Nanobody replacements against a carrier domain-containing protein

The target was a carrier domain-containing protein from unclassified Acidobacteriota: MSSTKSKKDELTDQTMMATVIDLVAKAAGDKPARIGPETMLFSSLETFDSFAMLELVLRLESTFALSIPDEDLDRDIFRSPQTIVTYLCWRLRIAPPEKPV

The starting nanobody, numbered sequentially along its chain, was: QVQLQESGGGLVQAGGSLRLSCAASGYSGVFDGYGWYRQAPGKEREFVAAIFSNGSTDYADSVKGRFTISRDNAKNTVYLQMNSLKPEDTAVYYCAAVSRGVRIETYWGQGTQVTVSS

Computed backbone of the complex, before any changes:
Amino acid sequence: MSSTKSKKDELTDQTMMATVIDLVAKAAGDKPARIGPETMLFSSLETFDSFAMLELVLRLESTFALSIPDEDLDRDIFRSPQTIVTYLCWRLRIAPPEKPV
Amino acid sequence: QVQLQESGGGLVQAGGSLRLSCAASGYSGVFDGYGWYRQAPGKEREFVAAIFSNGSTDYADSVKGRFTISRDNAKNTVYLQMNSLKPEDTAVYYCAAVSRGVRIETYWGQGTQVTVSS
């Protein structure tokens, strides 16, 4: 008899990263295999422009059932898949509505 | 069956102006954003300009100050006013629109040719 609790938590985190990478790839018109957690979206992906950023924001809102306010649409939060995952984890698990500085 | 159709392309001398239009049909709502892209022969498609539902705009550095994007929501139409045209602006220009919905969809037009002669 084995515990699956730790596996489920880790798979959930891995699933979120994989999901964000897939959404970035769709928005940029690129392949997920070319995108890693630390890929710099605005500098390393020539196809990731402000229109692609709008598409990504809409896909994130739909996929994770949240609203991303305009003040959170900045290049530091959307610098890489990792910074996006950090933001999503902060938004989805924080009881008080404060975000990192 | 959303369709985007560009118009207003043509041949113009350097320093001239053109106004591109892109009309959407088959969509009754307001798109969350429009974009203009261009592709010169043998090159990859590149971003030109975007306009969003909140009215904000963005431009590629190469066209900033010369091109203006605008939209008419009542006509589901986006425009690109192109002034001070250069031979380097020669390309097929494509419009794009993105909509919110059950599934996020990006729609592309068929393109319109702009040729700037020296």
């Amino acid at each position: 008899m084995s515990s699956t609790k730790s596996k489920k938590d880790e798979l959930t985190d891995q699933t979120m990263m994989a999901t964000v990478i897939d959404l970035v790839a769709k928005a940029a018109g690129d392949k997920p295999a070319r995108i890693g957690p630390e890929t710099m979206l605005f500098s390393s992906l020539e196809t990731f422009d402000s229109f692609a950023m709008l598409e990504l924001v809409l896909r994130l809102e739909s996929t994770f059932a949240l609203s991303i306010p305009d003040e959170d649409l900045d290049r530091d939060i959307f610098r890489s898949p990792q910074t996006i995952v950090t933001y999503l984890c902060w938004r989805l698990r924080i009881a008080p509505p404060e975000k990192p500085v | 069956q959303v369709q985007l159709q560009e118009s207003g392309g043509g041949l113009v001398q350097a320093g001239g102006s053109l106004r591109l239009s892109c009309a959407a049909s088959g969509y009754s709502g307001v798109f969350d954003g429009y974009g203009w892209y261009r592709q010169a022969p043998g090159k990859e498609r590149e971003f030109v300009a975007a306009i969003f539902s909140n009215g904000s705009t963005d431009y590629a550095d190469s066209v900033k100050g010369r091109f203006t994007i605008s939209r008419d929501n009542a006509k589901n139409t986006v425009y690109l006013q192109m002034n001070s045209l250069k031979p380097e602006d020669t390309a097929v220009y494509y419009c794009a629109a993105v909509s919110r919905g059950v599934r996020i969809e990006t729609y592309w037009g068929q393109g319109t040719q702009v040729t700037v002669s020296s």

Every structure and every change in binding described here was predicted by computation, and none was measured.

The first mutant, G33M, was compared with the starting design, our incumbent, and its predicted binding was worse. The binder's G33, in CDR1, had only grazed the target's F51 and L54, and with methionine there the nanobody could not be placed reliably. A long side chain may have needed more room than this spot offered.

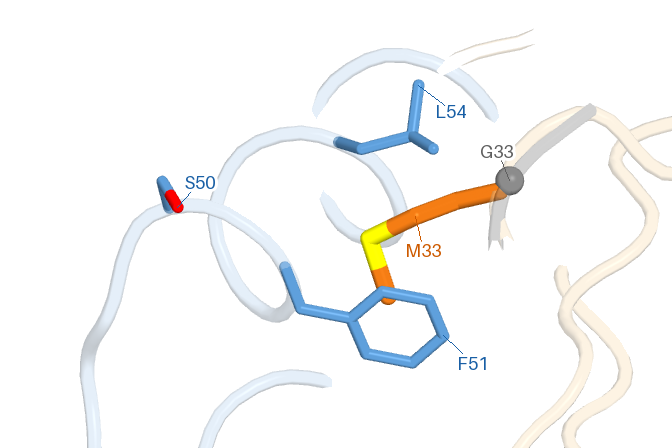
G33M is laid onto the earlier pose near target S50, F51 and L54, with the old side chain gray, the new one orange and the target's residues blue. Throughout, dashed lines are the polar contacts of just the one model drawn; the text goes by what most predictions agree on, which may be fewer bonds.

According to the model, I104Y probably impaired recognition of the target. The isoleucine, in CDR3, had rested against the target's L58 and R59, whereas the tyrosine mutant found no convincing position. A broad aromatic ring was perhaps a poor substitute for a compact, branched side chain.

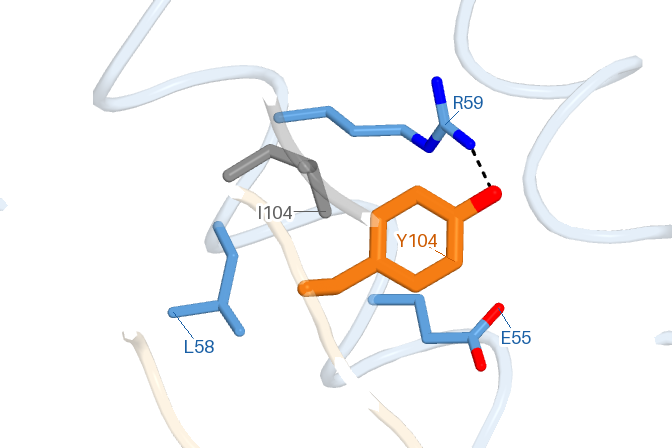
I104Y is shown with target E55, L58 and R59.

When D32L was checked in silico, it looked like a downgrade. The aspartate, in CDR1, had lain against the target's L58. Pairing leucine with leucine sounds attractive, yet the mutant's placement was uncertain, which suggested that the aspartate offered something beyond that contact.

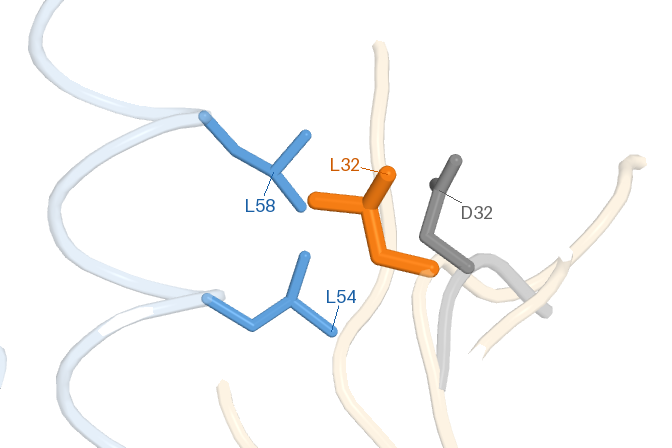
D32L is overlaid on the earlier pose beside target L54 and L58.

D32V was weighed against the incumbent, and its computed binding was judged worse. Valine put a shorter hydrophobic group where the aspartate had met the target's L58, and no dependable complex emerged. Both valine and leucine removed a negative charge from CDR1, a possible common cause.

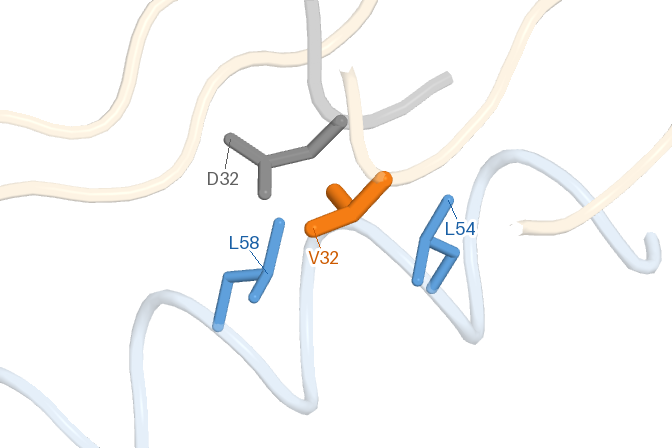
D32V appears alongside target L54 and L58.

The model indicated that I104M probably weakened recognition. Methionine is hydrophobic and about the size of isoleucine, but unbranched and more flexible. The CDR3 contacts with the target's L58 and R59 gave way to an unresolved arrangement, so shape seemed to matter here as well as greasiness.

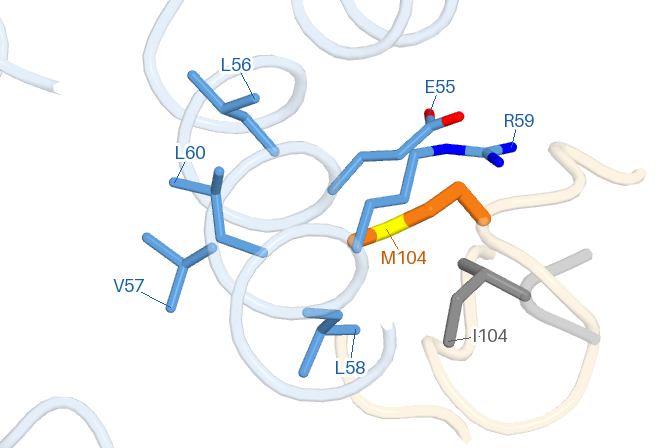
I104M is superimposed on the earlier pose along target residues E55 to L60.

Tested computationally, D32N+I104G looked like a step down. It neutralized the CDR1 aspartate beside the target's L58 and deleted the CDR3 side chain that had touched both L58 and R59. The model could not settle on a bound structure, and either replacement, or both, could have been responsible.

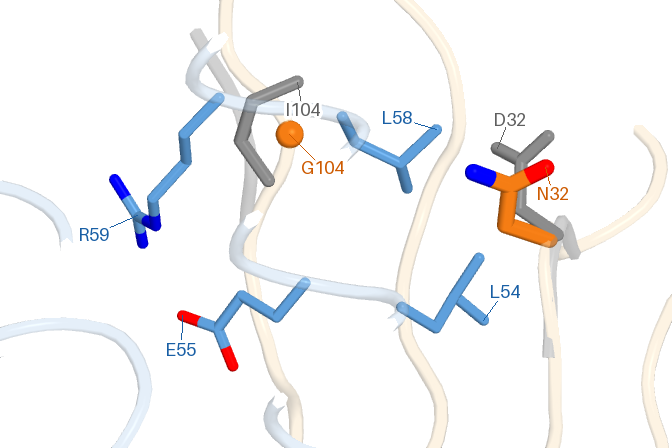
D32N+I104G is laid onto the earlier pose with target L54, E55, L58 and R59.

Set against the incumbent, D32N+V98L was predicted to bind worse. The binder's V98, in CDR3, had sat on a hydrophobic patch formed by the target's F51, L54 and L58, with the binder's D32 also touching L58. The new contacts could not be read with confidence, and this pair alone could not separate the lost charge from the added bulk.

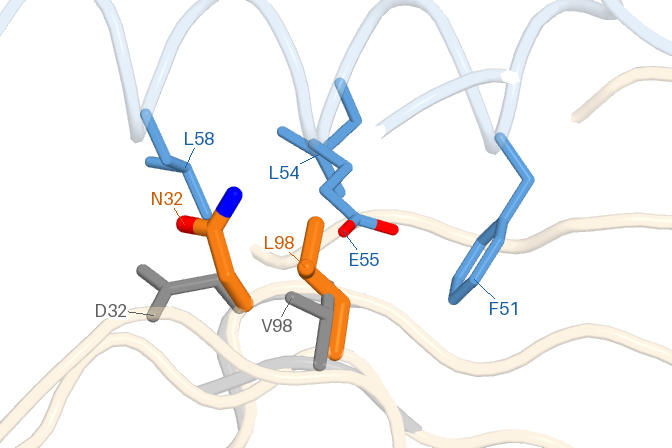
D32N+V98L is overlaid on the earlier pose near target F51, L54, E55 and L58.

By the model's account, D32H+Y34V probably impaired recognition. Both replacements fell in CDR1, where D32 had leaned on the target's L58 and Y34 had only brushed its F51. The mutant gave up an acid and a tyrosine ring together and had no trustworthy placement, leaving the cause open.

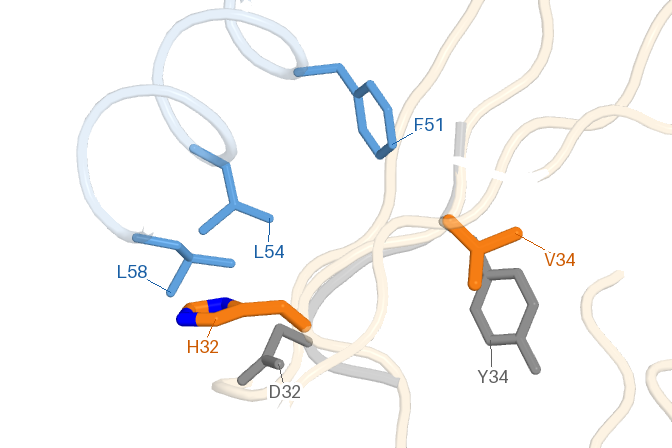
D32H+Y34V is superimposed on the earlier pose beside target F51, L54 and L58.

In silico, I104E came out as a downgrade. The isoleucine had touched the target's L58 and R59, and one could imagine glutamate pairing with that arginine. No reliable structure supported the idea. A carboxylate may have been unwelcome beside the target's hydrophobic L58 and acidic E55.

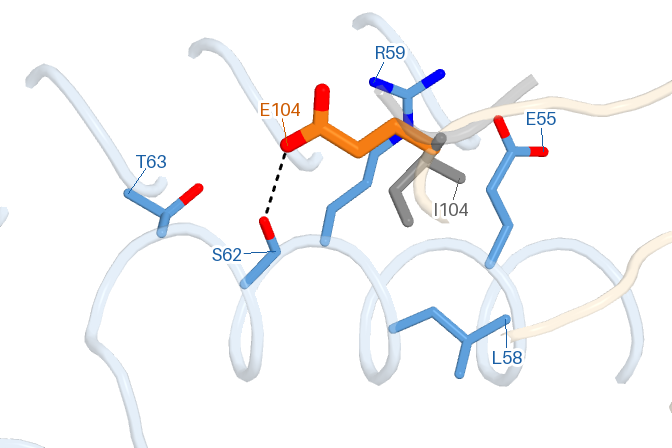
I104E is shown with target E55, L58, R59, S62 and T63.

D32E+G33A was compared with the incumbent, and its predicted binding was better. The binder's E32 kept both the negative charge and the contact with the target's L58. A33 now pressed on the target's F51, which glycine had scarcely reached, although the binder's V98 lost touch with the target's L54. A methyl group plausibly filled a gap too small for methionine, but neither replacement was tried alone, so the credit belonged to the pair. Both were carried forward in the new incumbent.

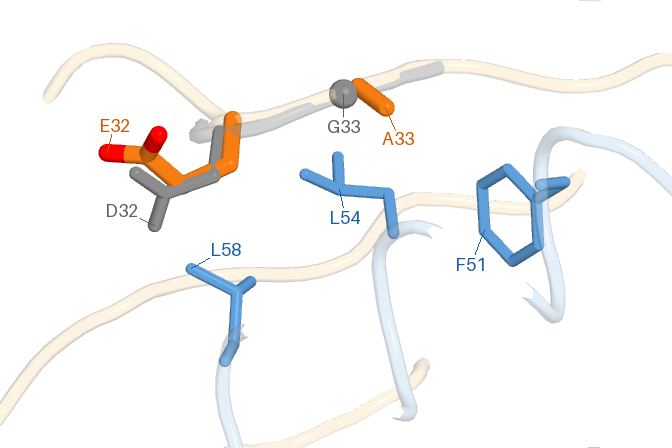
D32E+G33A appears with target F51, L54 and L58.

According to the model, G35N+T106M probably damaged recognition severely. T106, in CDR3, had touched the target's F51 and E55 and hydrogen-bonded to E55, while G35, in CDR1, had skimmed that same phenylalanine. The mutant could not be positioned with confidence. Losing the threonine hydroxyl or crowding the glycine site could each have contributed.

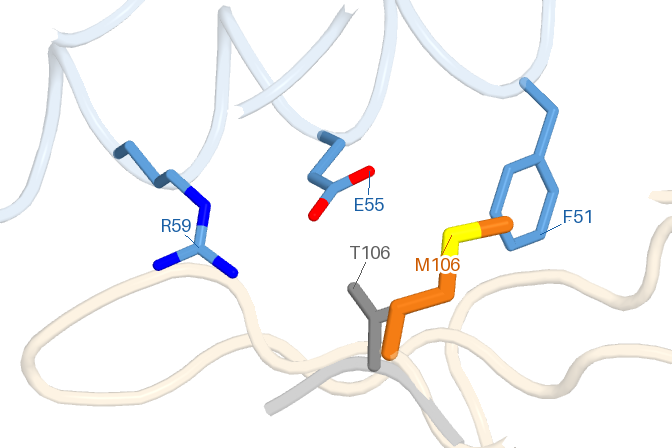
T106M, from the double mutant, is laid onto the earlier pose with target F51, E55 and R59.

A computational check of G35D showed a large downgrade. Glycine's faint contact with the target's F51 gave way to an uncertain complex, this time from a single replacement. Aspartate may have been too bulky there, or its charge may have sat badly near the target's F51 and D49.

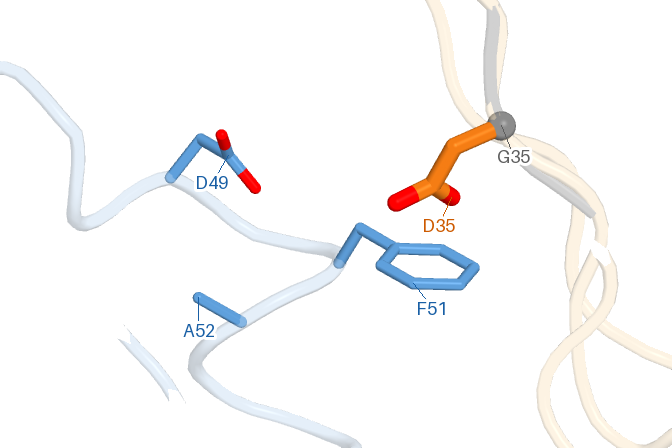
G35D is overlaid on the earlier pose near target D49, F51 and A52.

I104V was weighed against the incumbent, and its modelled binding was judged better. Like isoleucine in the incumbent, valine lay against the target's L58 and R59 and made a backbone hydrogen bond to R59, so the contacts did not explain the gain. Unlike tyrosine, methionine, glutamate and glycine, valine shares isoleucine's branching next to the backbone, and it perhaps offered that shape in a neater size. V104 joined the incumbent.

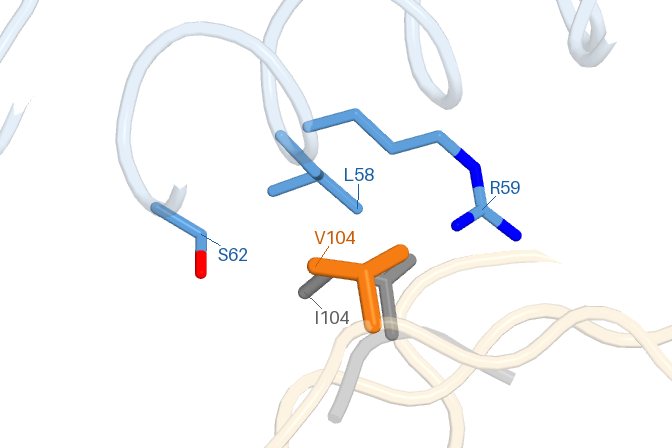
I104V is shown beside target L58, R59 and S62.

The model suggested that E32Y greatly impaired recognition. Glutamate had rested on the target's L58, while tyrosine left the nanobody without a clear position. Every mutant lacking an acid at binder position 32 had fared worse. The charge therefore seemed useful, although no salt bridge appeared there to explain why.

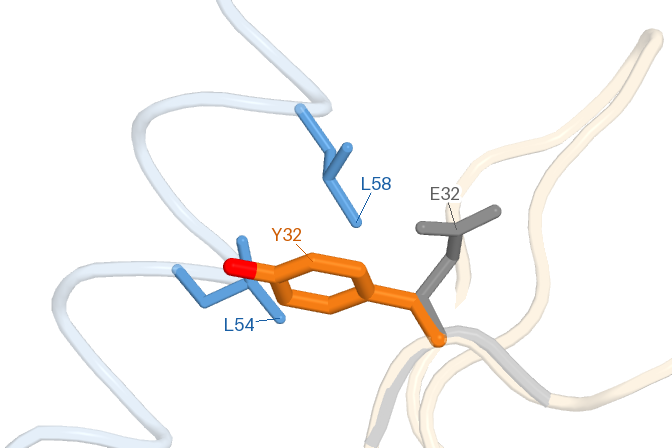
E32Y is superimposed on the earlier pose with target L54 and L58.

Examined in silico, V98L looked like an upgrade. In the incumbent, this CDR3 valine had reached the target's F51 and L58. Leucine kept both, regained L54 and added E55, so its extra length apparently covered the helix more fully. In exchange, the binder's Y37 left the target's F51, and the binder's T106 lost its packing against the target's E55 and a hydrogen bond to R59. The earlier setback with D32N+V98L may thus have reflected D32N, though the background also differed. L98 was carried forward.

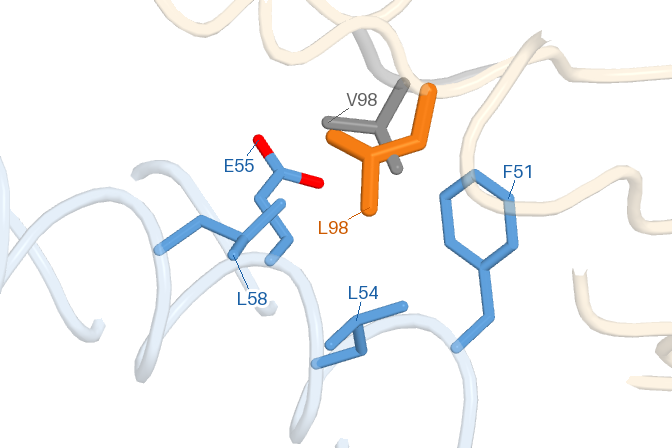
V98L appears among target F51, L54, E55 and L58.

Against that incumbent, T106Y was predicted to bind far worse. The CDR3 threonine had still touched the target's F51 and hydrogen-bonded to its E55, but the mutant gave no dependable complex. Tyrosine also has a hydroxyl, though at the far end of a large ring, probably ill placed to make the same bond.

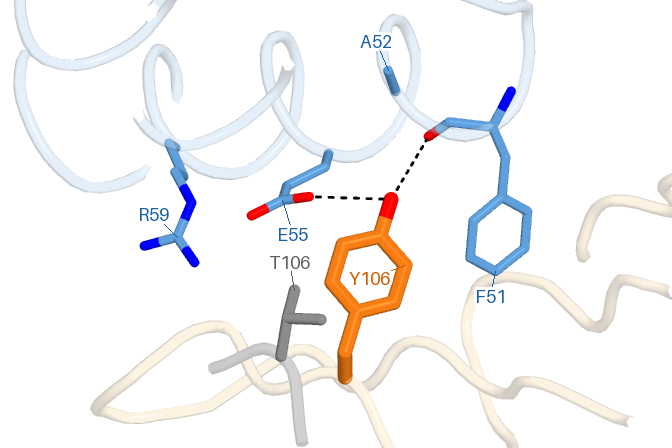
T106Y is shown with target F51, A52, E55 and R59.

By the model's account, V30I+V104G probably weakened recognition. Binder position 30, in CDR1, made no consistent target contact before or after. G104 kept the backbone hydrogen bond to the target's R59 but lost valine's packing against L58 and R59, and the binder's R103 now came close to the target's similarly charged R59. Lost packing and repulsion were plausible causes, although V30I could not be excluded.

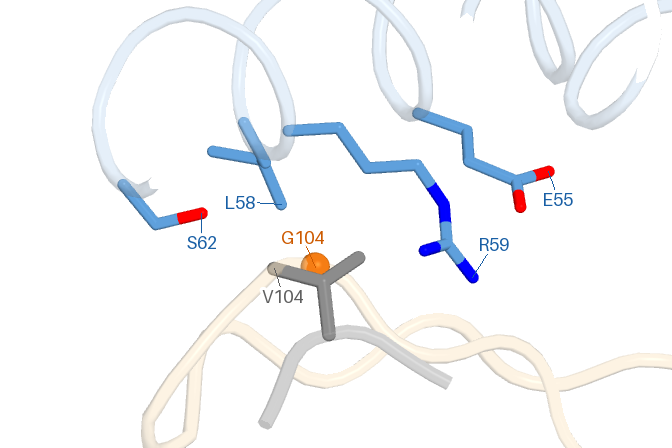
V104G, from the double mutant, appears with target E55, L58, R59 and S62.

Checked computationally, L98R looked like a steep downgrade. Leucine had spanned the target's F51, L54, E55 and L58. Arginine kept only L54 and formed a salt bridge with the target's E61, with the nanobody sitting in a different pose. The hydrophobic patch presumably could not accommodate a charge, and the new salt bridge did not appear to compensate.

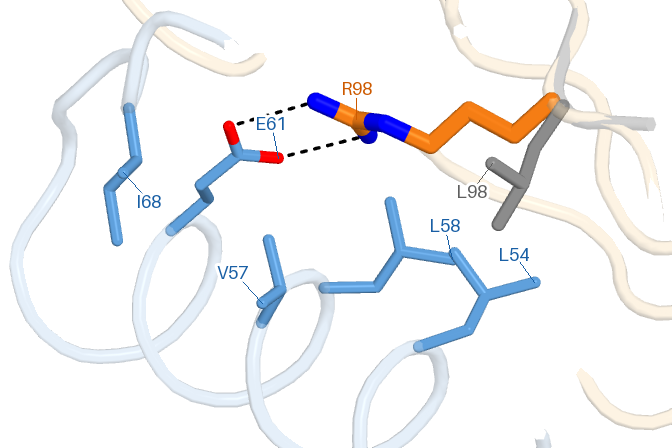
L98R is shown with the old binder laid onto the new pose, near target L54, V57, L58, E61 and I68.

The best design overall carried D32E+G33A+V98L+I104V. It was predicted to bind far better than the starting nanobody, with moderate confidence in the modelled interface.

Its sequence was: QVQLQESGGGLVQAGGSLRLSCAASGYSGVFEAYGWYRQAPGKEREFVAAIFSNGSTDYADSVKGRFTISRDNAKNTVYLQMNSLKPEDTAVYYCAALSRGVRVETYWGQGTQVTVSS

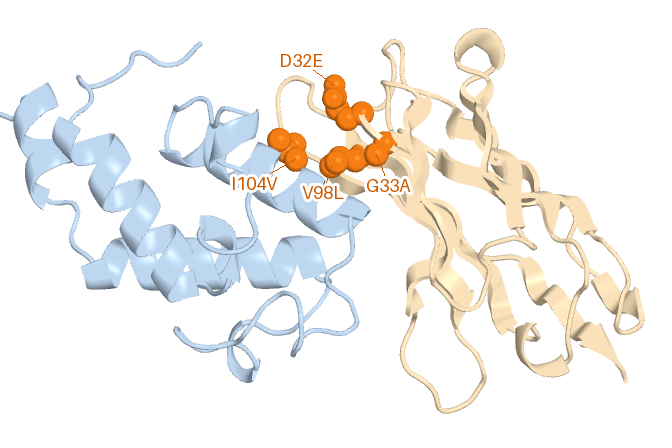
The whole final complex is shown with the target pale blue, the binder pale orange and the side chains of D32E+G33A+V98L+I104V as orange spheres.

What the predictions favored was close, modestly sized cover for the target's helical patch of F51, L54 and L58. On the binder, that meant leucine at 98, flanked by alanine at 96, and a small branched valine at 104 against the target's L58 and R59. In CDR1 they favored an acid at 32, best as glutamate paired with alanine at 33, and glycine at 35. Threonine at 106 supplied a short hydrogen-bonding partner for the target's E55.

Around that core lay binder residues that were never varied. Framework Y37 and F47 met the target's D49, with Y37 hydrogen-bonding to it. In CDR2, F52 covered the target's S50, F51 and L54, and D58 hydrogen-bonded to S50, while R100 in CDR3 formed a salt bridge with the target's E61. The predictions argued against removing the binder's acid at 32, placing long or bulky side chains at 33 or 106, abandoning the branched shape at 104, and introducing aspartate at 35 or arginine at 98.